# Design review: a minibinder against a bacterial YdhG-like domain-containing protein

The target was a bacterial YdhG-like domain-containing protein.

Target sequence: MEERKQIFYQIKSLMKKYEPSLVARSDFDSRYELWSEKEIEIDGRKRKEFYFAGLIIQSNYVGFYFMPIYTDASLKDIFESELLSTLKGKSCFHIKKLDKKLLTQIKKSLEIGFKLYKKRGWV

Starting binder: GAKKRAELLWSTMAKLQPVFADDPSFSKEAVEHFYDIQDTALYADATGDKEVLKKAERKLRKLKRLAKDSKKVRDLVDEYLGS

Co-folded model of the target and the binder:
């Protein structure tokens, strides 16, 4: 629990700088989730909100849920192997251990994902 | 509507996660299928898309079959599908 709390807060500190452009709809000791609340269009449908990324402390890891990679699988081509090794499924990273190298890769993934959202008009 | 249903689905997936994480007896196929549903549910919640939601619900029914010996999985999935 204590290690997972430290992992959670280290990643949250990277995500906080995207506020208020992205809105924290969940902001609890074990859960932090950022949404765009810009009116956007996805797949021909208008939306008033769209998920960007989130952190949830799970029983055995910190879940880092990252919508940009789900919406654009080509991001896997530029993400580095340490981060990709934690990926379960297409968009859910299970972070069990966090060192400086992995934290740097997460920081970069957030920058890339936010730039993608800006380019697509989703934020 | 579909958005509220998708939010309930994502909440259900959050409840299912520790059941799979805490029990090593689940088959690899069941665990991998659970991760696939997790992705689909996240996107359904992110968009409120009815077709993505239907896809996730079909995958949940398969999960019940893959994890048929788990009362916890069965009860959580049935609670969602029956609501």
């Amino acid at each position: 629990m204590e290690e997972r709390k430290q992992i959670f807060y280290q990643i949250k500190s990277l995500m906080k700088k995207y506020e208020p452009s992205l809105v924290a709809r969940s902001d609890f000791d074990s859960r932090y989730e950022l949404w765009s609340e810009k009116e956007i269009e996805i797949d021909g449908r208008k939306r008033k909100e769209f998920y960007f990324a989130g952190l949830i402390i799970q029983s055995n890891y910190v879940g880092f849920y990252f919508m940009p990679i789900y919406t654009d699988a080509s991001l896997k081509d530029i993400f580095e192997s340490e981060l990709l090794s934690t990926l379960k499924g297409k968009s859910c990273f299970h972070i069990k251990k966090l060192d400086k190298k992995l934290l740097t890769q997460i920081k970069k993934s957030l920058e890339i994902g936010f730039k993608l959202y800006k380019k697509r008009g989703w934020v | 509507g579909a958005k509220k249903r998708a939010e309930l689905l994502w909440s259900t997936m959050a409840k299912l996660q520790p059941v799979f994480a805490d029990d090593p007896s689940f088959s690899k196929e069941a665990v991998e299928h659970f991760y696939d549903i997790q992705d689909t549910a996240l996107y359904a919640d992110a968009t409120g898309d009815k077709e993505v939601l239907k896809k996730a619900e079909r995958k949940l029914r398969k999960l019940k079959r893959l994890a048929k010996d788990s009362k916890k999985v069965r009860d959580l999935v049935d609670e969602y599908l029956g609501s």

All structures and binding outcomes here are computed predictions, not measurements.

## 1. Valine in place of Tyr43

With valine in place of Tyr43, in the binder's second helix, the modelled interaction got weaker. The tyrosine had rested against the target's Phe50, Met67 and Tyr70 and formed a hydrogen bond with its Asp43. Valine still met Met67 and Tyr70 but reached neither Phe50 nor Asp43, suggesting that it was too short to cover this hydrophobic patch. The starting design remained the parent, the design on which the next substitution was made and against which it was judged.

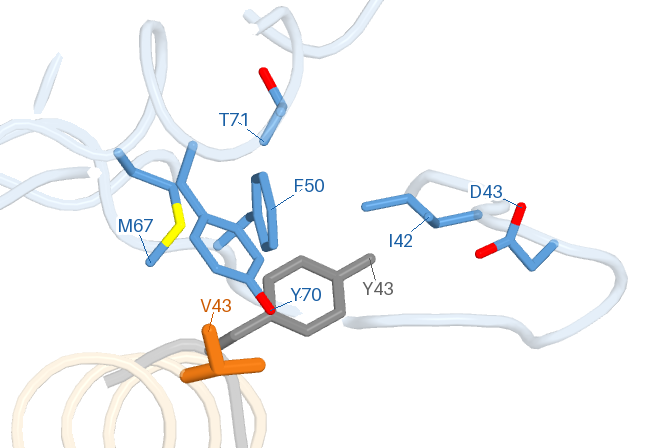
Valine in place of binder Tyr43 near target Asp43, Phe50, Met67 and Tyr70, with the old side chain in gray, the new one in orange and target residues in blue. In every panel, a dashed line is a polar contact in that particular model; the text goes by what most predictions agree on, which may be fewer bonds.

## 2. Leucine in place of Tyr35

Leucine in place of Tyr35, earlier in the same helix, made a poorer predicted binder. Tyrosine had lain against the target's Lys88 and His94, whereas leucine touched only Lys88. The longer, flat aromatic side chain probably bridged these residues in a way that leucine could not. Tyr35 was retained.

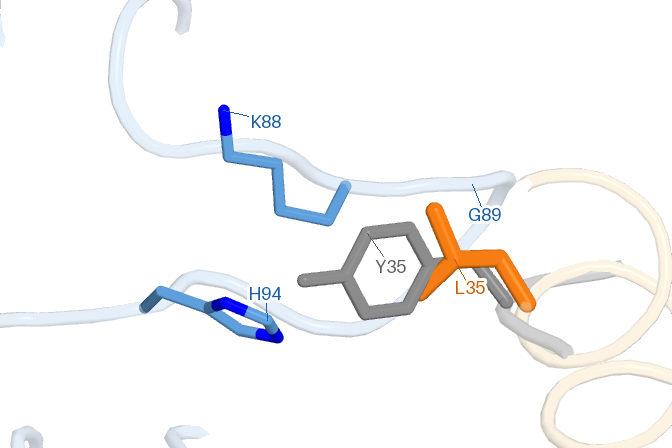
Leucine in place of binder Tyr35, beside target Lys88, Gly89 and His94.

## 3. Phenylalanine in place of Gln38

Putting phenylalanine in place of Gln38, in the second helix, was predicted to diminish binding greatly. Glutamine had sat against the target's Cys92. The variant could not be placed reliably on the target, so its contacts are unknown. A rigid ring may have been too bulky for a space that accommodated a flexible polar chain, and the substitution was dropped.

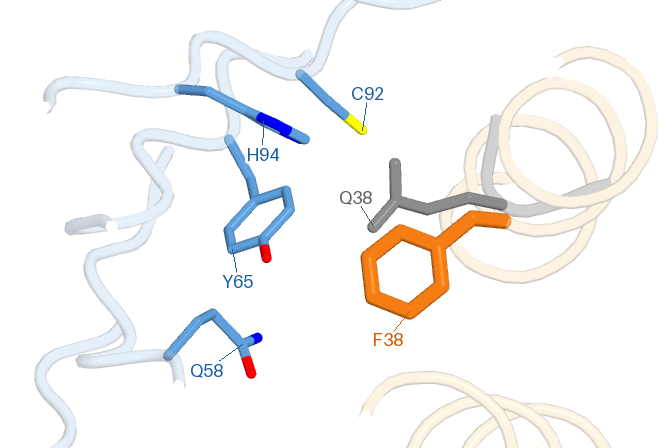
Phenylalanine in place of binder Gln38, with target Gln58, Tyr65, Cys92 and His94.

## 4. Tyrosine in place of Asp39

Tyrosine in place of the neighbouring Asp39 was predicted to destabilize the complex severely. The aspartate had nestled against the target's Tyr70, Gly89 and Lys90, hydrogen bonding to the backbone of Lys90 and Ser91 and to the Ser91 side chain. A small carboxylate is well suited to accepting hydrogen bonds from a loop's amide and hydroxyl groups, an arrangement tyrosine presumably could not reproduce. No dependable binding geometry emerged for the variant, and Asp39 stayed.

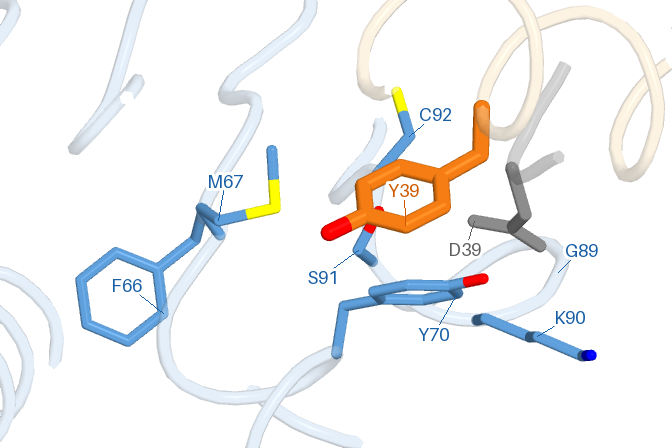
Tyrosine in place of binder Asp39, by target Tyr70, Gly89, Lys90 and Ser91.

## 5. Leucine in place of Trp10

The modelled interaction became much weaker with leucine in place of Trp10, in the binder's first helix. Tryptophan had leaned on the target's Tyr65, while the variant's position on the target was too uncertain to interpret. Leucine is also hydrophobic, so the size and shape of the indole ring probably mattered more than hydrophobicity alone. The parent was unchanged.

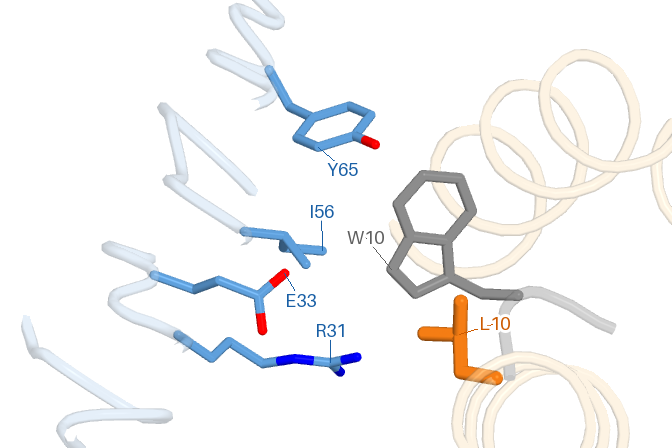
Leucine in place of binder Trp10, among target Arg31, Glu33, Ile56 and Tyr65.

## 6. Arginine in place of Ala46

Arginine in place of Ala46, near the end of the second helix, was predicted to diminish binding. The alanine methyl group had been tucked against the target's Phe50 and Met67. A long, charged side chain would plausibly fit badly against that nonpolar surface, although the variant yielded no trustworthy arrangement to confirm this. Alanine was kept.

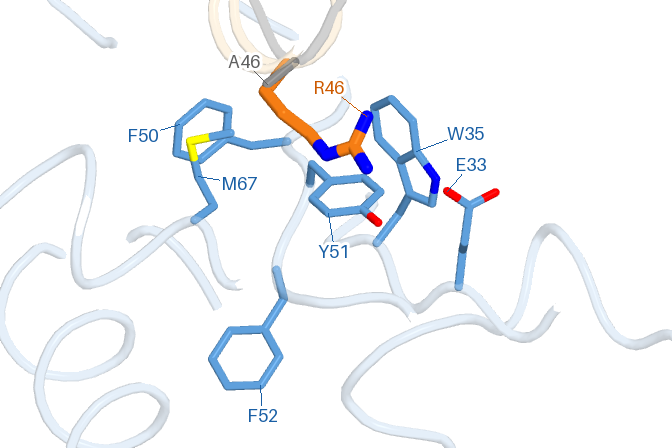
Arginine in place of binder Ala46, with the variant overlaid on the parent's pose near target Trp35, Phe50, Tyr51 and Met67.

## 7. Glutamate in place of Thr40

Glutamate in place of Thr40, in the second helix, left predicted binding about the same. Threonine and glutamate alike only grazed the target's Tyr70. The position seemed peripheral enough to tolerate extra length and a negative charge without profiting from either. The substitution was not carried forward.

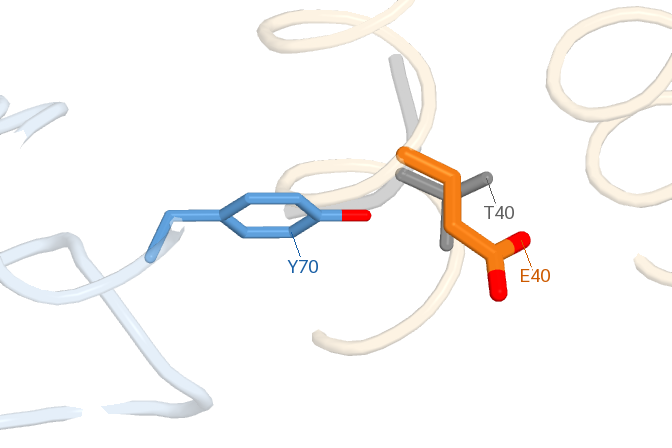
Glutamate in place of binder Thr40, next to target Tyr70.

## 8. Alanine in place of Gln17

Alanine in place of Gln17, in the first helix, produced a far better predicted binder. Glutamine had contacted the target's Gln58 and Tyr61, with a hydrogen bond to the latter, and alanine scarcely reached either. The contacts therefore do not explain the gain. Alanine's strong preference for helices may have helped, or the glutamine may have crowded this part of the interface. The Ala17 variant became the parent.

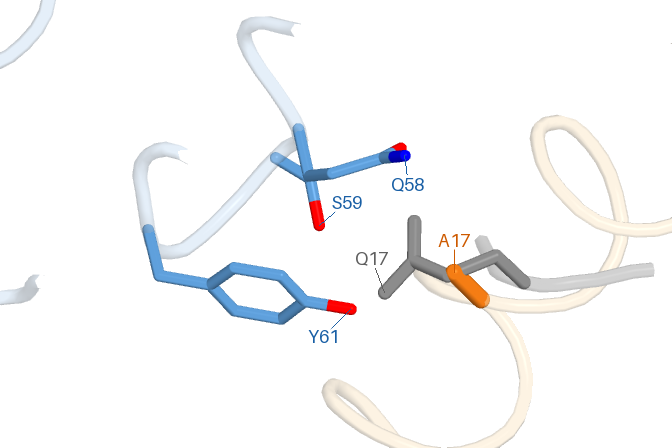
Alanine in place of binder Gln17, opposite target Gln58, Ser59 and Tyr61.

## 9. Threonine in place of Ala46

Threonine in place of Ala46 weakened the modelled interaction. In this parent, alanine lay against the target's Phe50 and Tyr51. Threonine kept those contacts, reached Met67 and hydrogen bonded to the Tyr51 backbone.

Contacts also changed further along the helix. Binder Gln38 exchanged its contact with target Cys92 for a hydrogen bond to target Tyr65, binder Asp39 lost touch with target Gly89, and binder Tyr43 lost its bond to target Asp43. The larger side chain may have nudged the helix out of its preferred fit. Together with the arginine result, this suggested that position 46 had little spare room, and it remained alanine.

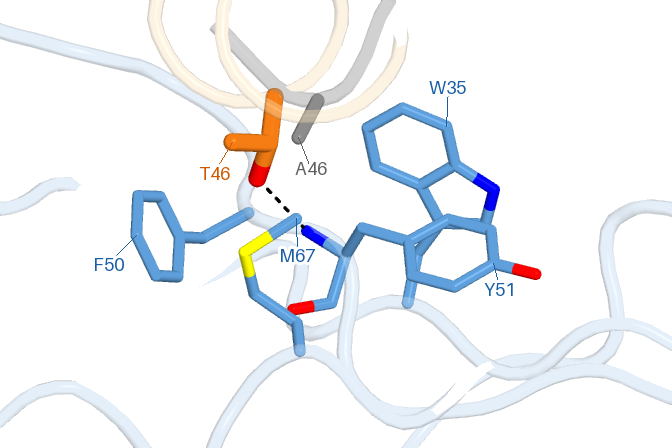
Threonine in place of binder Ala46, with target Trp35, Phe50, Tyr51 and Met67.

## 10. Leucine in place of Asp39

With leucine in place of Asp39, the design was a far poorer predicted binder. Leucine branches much as aspartate does, but its side chain cannot make aspartate's hydrogen bonds to the target's Lys90 and Ser91. Where the variant would sit could not be established with confidence. The result pointed to a need for polar groups here, beyond simply avoiding a bulky ring, and the parent kept Asp39.

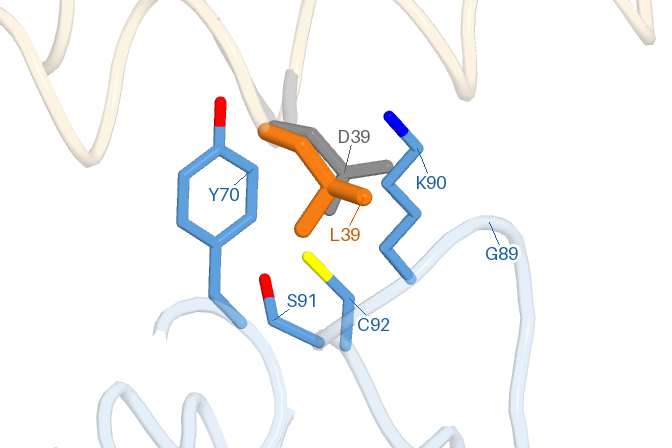
Leucine in place of binder Asp39, with the variant overlaid on the parent's pose beside target Tyr70, Gly89, Lys90 and Ser91.

## 11. Asparagine in place of Pro18

Asparagine in place of Pro18, in the first helix, was predicted to boost binding. Proline had only brushed the target's Gln58 and Ser59. Asparagine settled against Gln58 and hydrogen bonded both to it and to the Ser59 backbone, although a salt bridge between binder Asp49 and target Arg45 disappeared.

An amide can donate and accept hydrogen bonds, which likely suited this polar loop. Removing a proline from the helix may also have contributed. Asn18 joined Ala17 in the new parent.

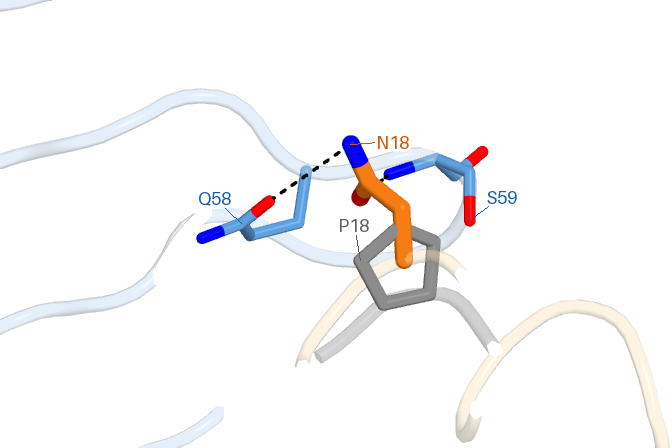
Asparagine in place of binder Pro18, alongside target Gln58 and Ser59.

## 12. Isoleucine in place of Trp10

Isoleucine in place of Trp10 was predicted to destabilize the complex. In this parent, tryptophan touched the target's Tyr65 and donated a hydrogen bond to its Glu33. Isoleucine did neither and made only glancing contact with target Arg31. Contacts gained elsewhere, including the restored salt bridge from binder Asp49 to target Arg45, evidently did not compensate. As with leucine, a smaller aliphatic side chain seemed unable to match the reach of the indole, so Trp10 stayed.

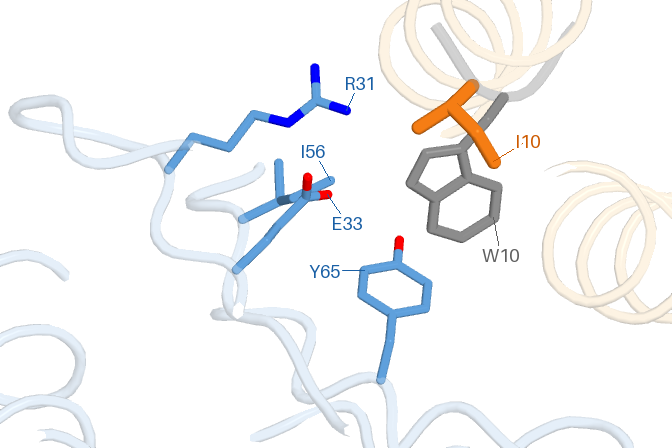
Isoleucine in place of binder Trp10, near target Arg31, Glu33, Ile56 and Tyr65.

## 13. Tyrosine in place of Asp45

The modelled interaction got stronger with tyrosine in place of Asp45, in the second helix. Aspartate had contacted only the target's Trp35. Tyrosine lay against target Glu33, Trp35 and Tyr51 and formed hydrogen bonds with Arg31 and Glu33. Its ring probably suited the aromatic neighbours while its hydroxyl reached the charged ones, and removing a negative charge near Glu33 may have helped too.

Elsewhere, binder Trp10 gained contact with target Ile56, binder Asn18 added a hydrogen bond to target Ser59, and binder Asp49 regained its salt bridge with target Arg45. Tyr45 was carried forward with Ala17 and Asn18.

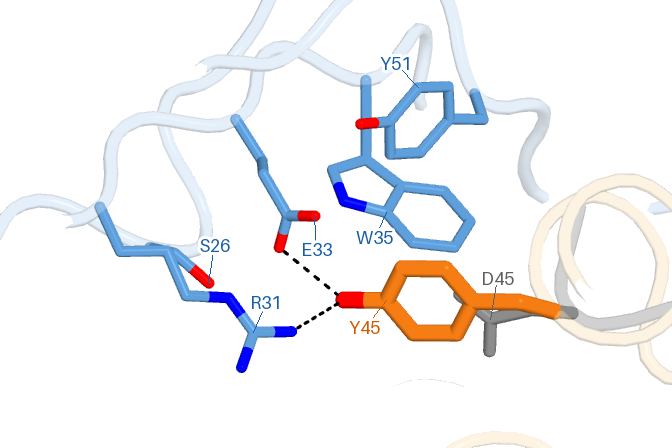
Tyrosine in place of binder Asp45, among target Arg31, Glu33, Trp35 and Tyr51.

## 14. Phenylalanine in place of Tyr43

Phenylalanine in place of Tyr43 made little difference to predicted binding. The hydrogen bond to the target's Asp43 went with the hydroxyl, but the ring still covered target Phe50, Met67 and Tyr70. Set beside the valine trial, this implied that the ring supplied most of the position's value and that the hydrogen bond was dispensable. The parent kept tyrosine.

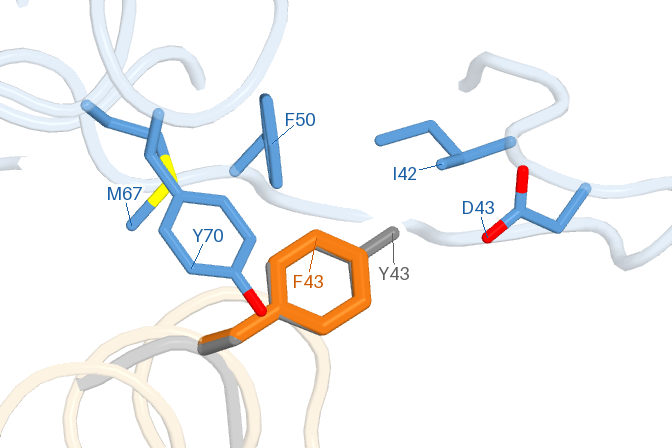
Phenylalanine in place of binder Tyr43, with target Asp43, Phe50, Met67 and Tyr70.

## 15. Proline in place of Asp39

Proline in place of Asp39 was predicted to diminish binding sharply. It preserved contact with the target's Tyr70 and Lys90 but made none of the hydrogen bonds to Lys90 and Ser91. Binder Asn18 also stopped resting against target Gln58. Proline may have distorted the helix, but the tyrosine and leucine results supported loss of aspartate's hydrogen bonds as a shared cause. The substitution was discarded.

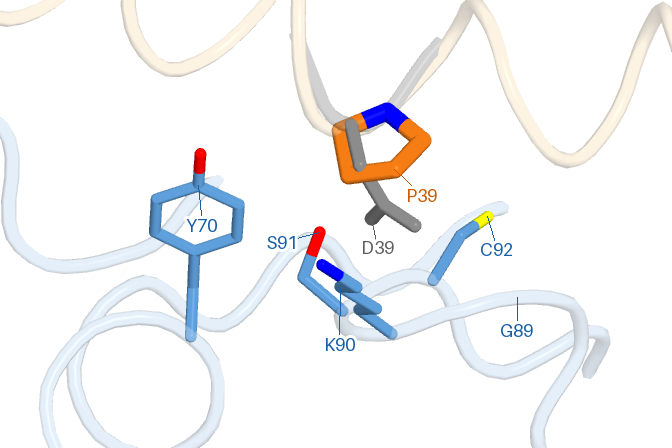
Proline in place of binder Asp39, by target Tyr70, Gly89, Lys90 and Ser91.

## 16. Leucine in place of Ala14

Leucine in place of Ala14, in the first helix, left the modelled interaction essentially unchanged. Alanine had hardly reached the target's Gln58, whereas leucine met target Ile56 and hydrogen bonded through its backbone to Gln58. Binder Ala21, Leu42 and Ala46 gained contacts as well. However, binder Trp10 lost its hold on target Glu33 and Ile56, and binder Tyr35 parted from target His94. The gains and losses apparently cancelled, and Ala14 was retained.

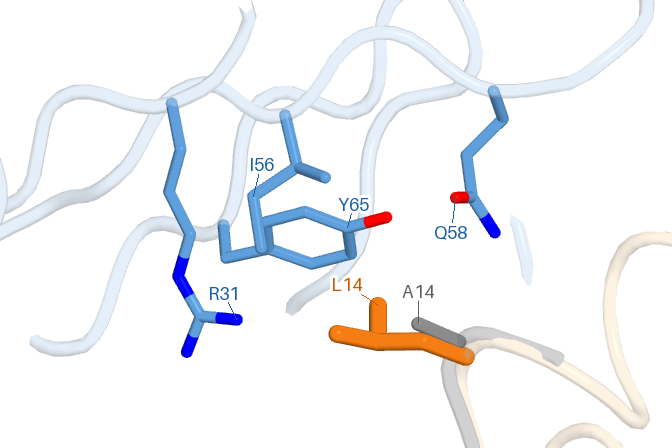
Leucine in place of binder Ala14, near target Arg31, Ile56, Gln58 and Tyr65.

## The final design and what the target wants

The best design was the one from trial 13, with alanine in place of Gln17, asparagine in place of Pro18 and tyrosine in place of Asp45. It was a far better predicted binder than the start, and its interface was modelled with confidence.

Final binder: GAKKRAELLWSTMAKLANVFADDPSFSKEAVEHFYDIQDTALYAYATGDKEVLKKAERKLRKLKRLAKDSKKVRDLVDEYLGS

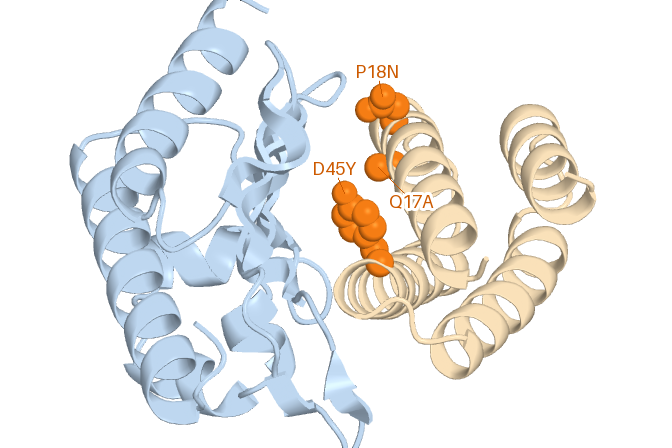
The whole final complex, with the target in pale blue, the binder in pale orange and the side chains that differ from the start as orange spheres.

On the binder's second helix, the predictions favored aspartate at 39, hydrogen bonded to the target's loop at Lys90 and Ser91. Tyrosine, leucine and proline there all carried large penalties. Aromatic side chains were favored around it: tyrosine at 35 against target Lys88 and His94, tyrosine or phenylalanine at 43 over target Phe50, Met67 and Tyr70, and tyrosine at 45 for the mixed surface of target Arg31, Glu33, Trp35 and Tyr51. Binder Leu42, Thr47 and the loop residue Asp49 also contacted the target, but were never varied.

On the first helix, the predictions favored tryptophan at 10, reaching target Glu33, Ile56 and Tyr65, a small alanine at 17, and a hydrogen-bonding asparagine at 18 facing target Gln58 and Ser59.

They disfavored smaller aliphatic replacements for the rings at binder positions 10, 35 and 43, phenylalanine at 38, and both larger side chains tried at 46. Glutamate at 40 and leucine at 14 were tolerated without benefit. Added contacts alone were a poor guide: where they came at the expense of existing ones, as at positions 14 and 46, predicted binding stayed level or fell.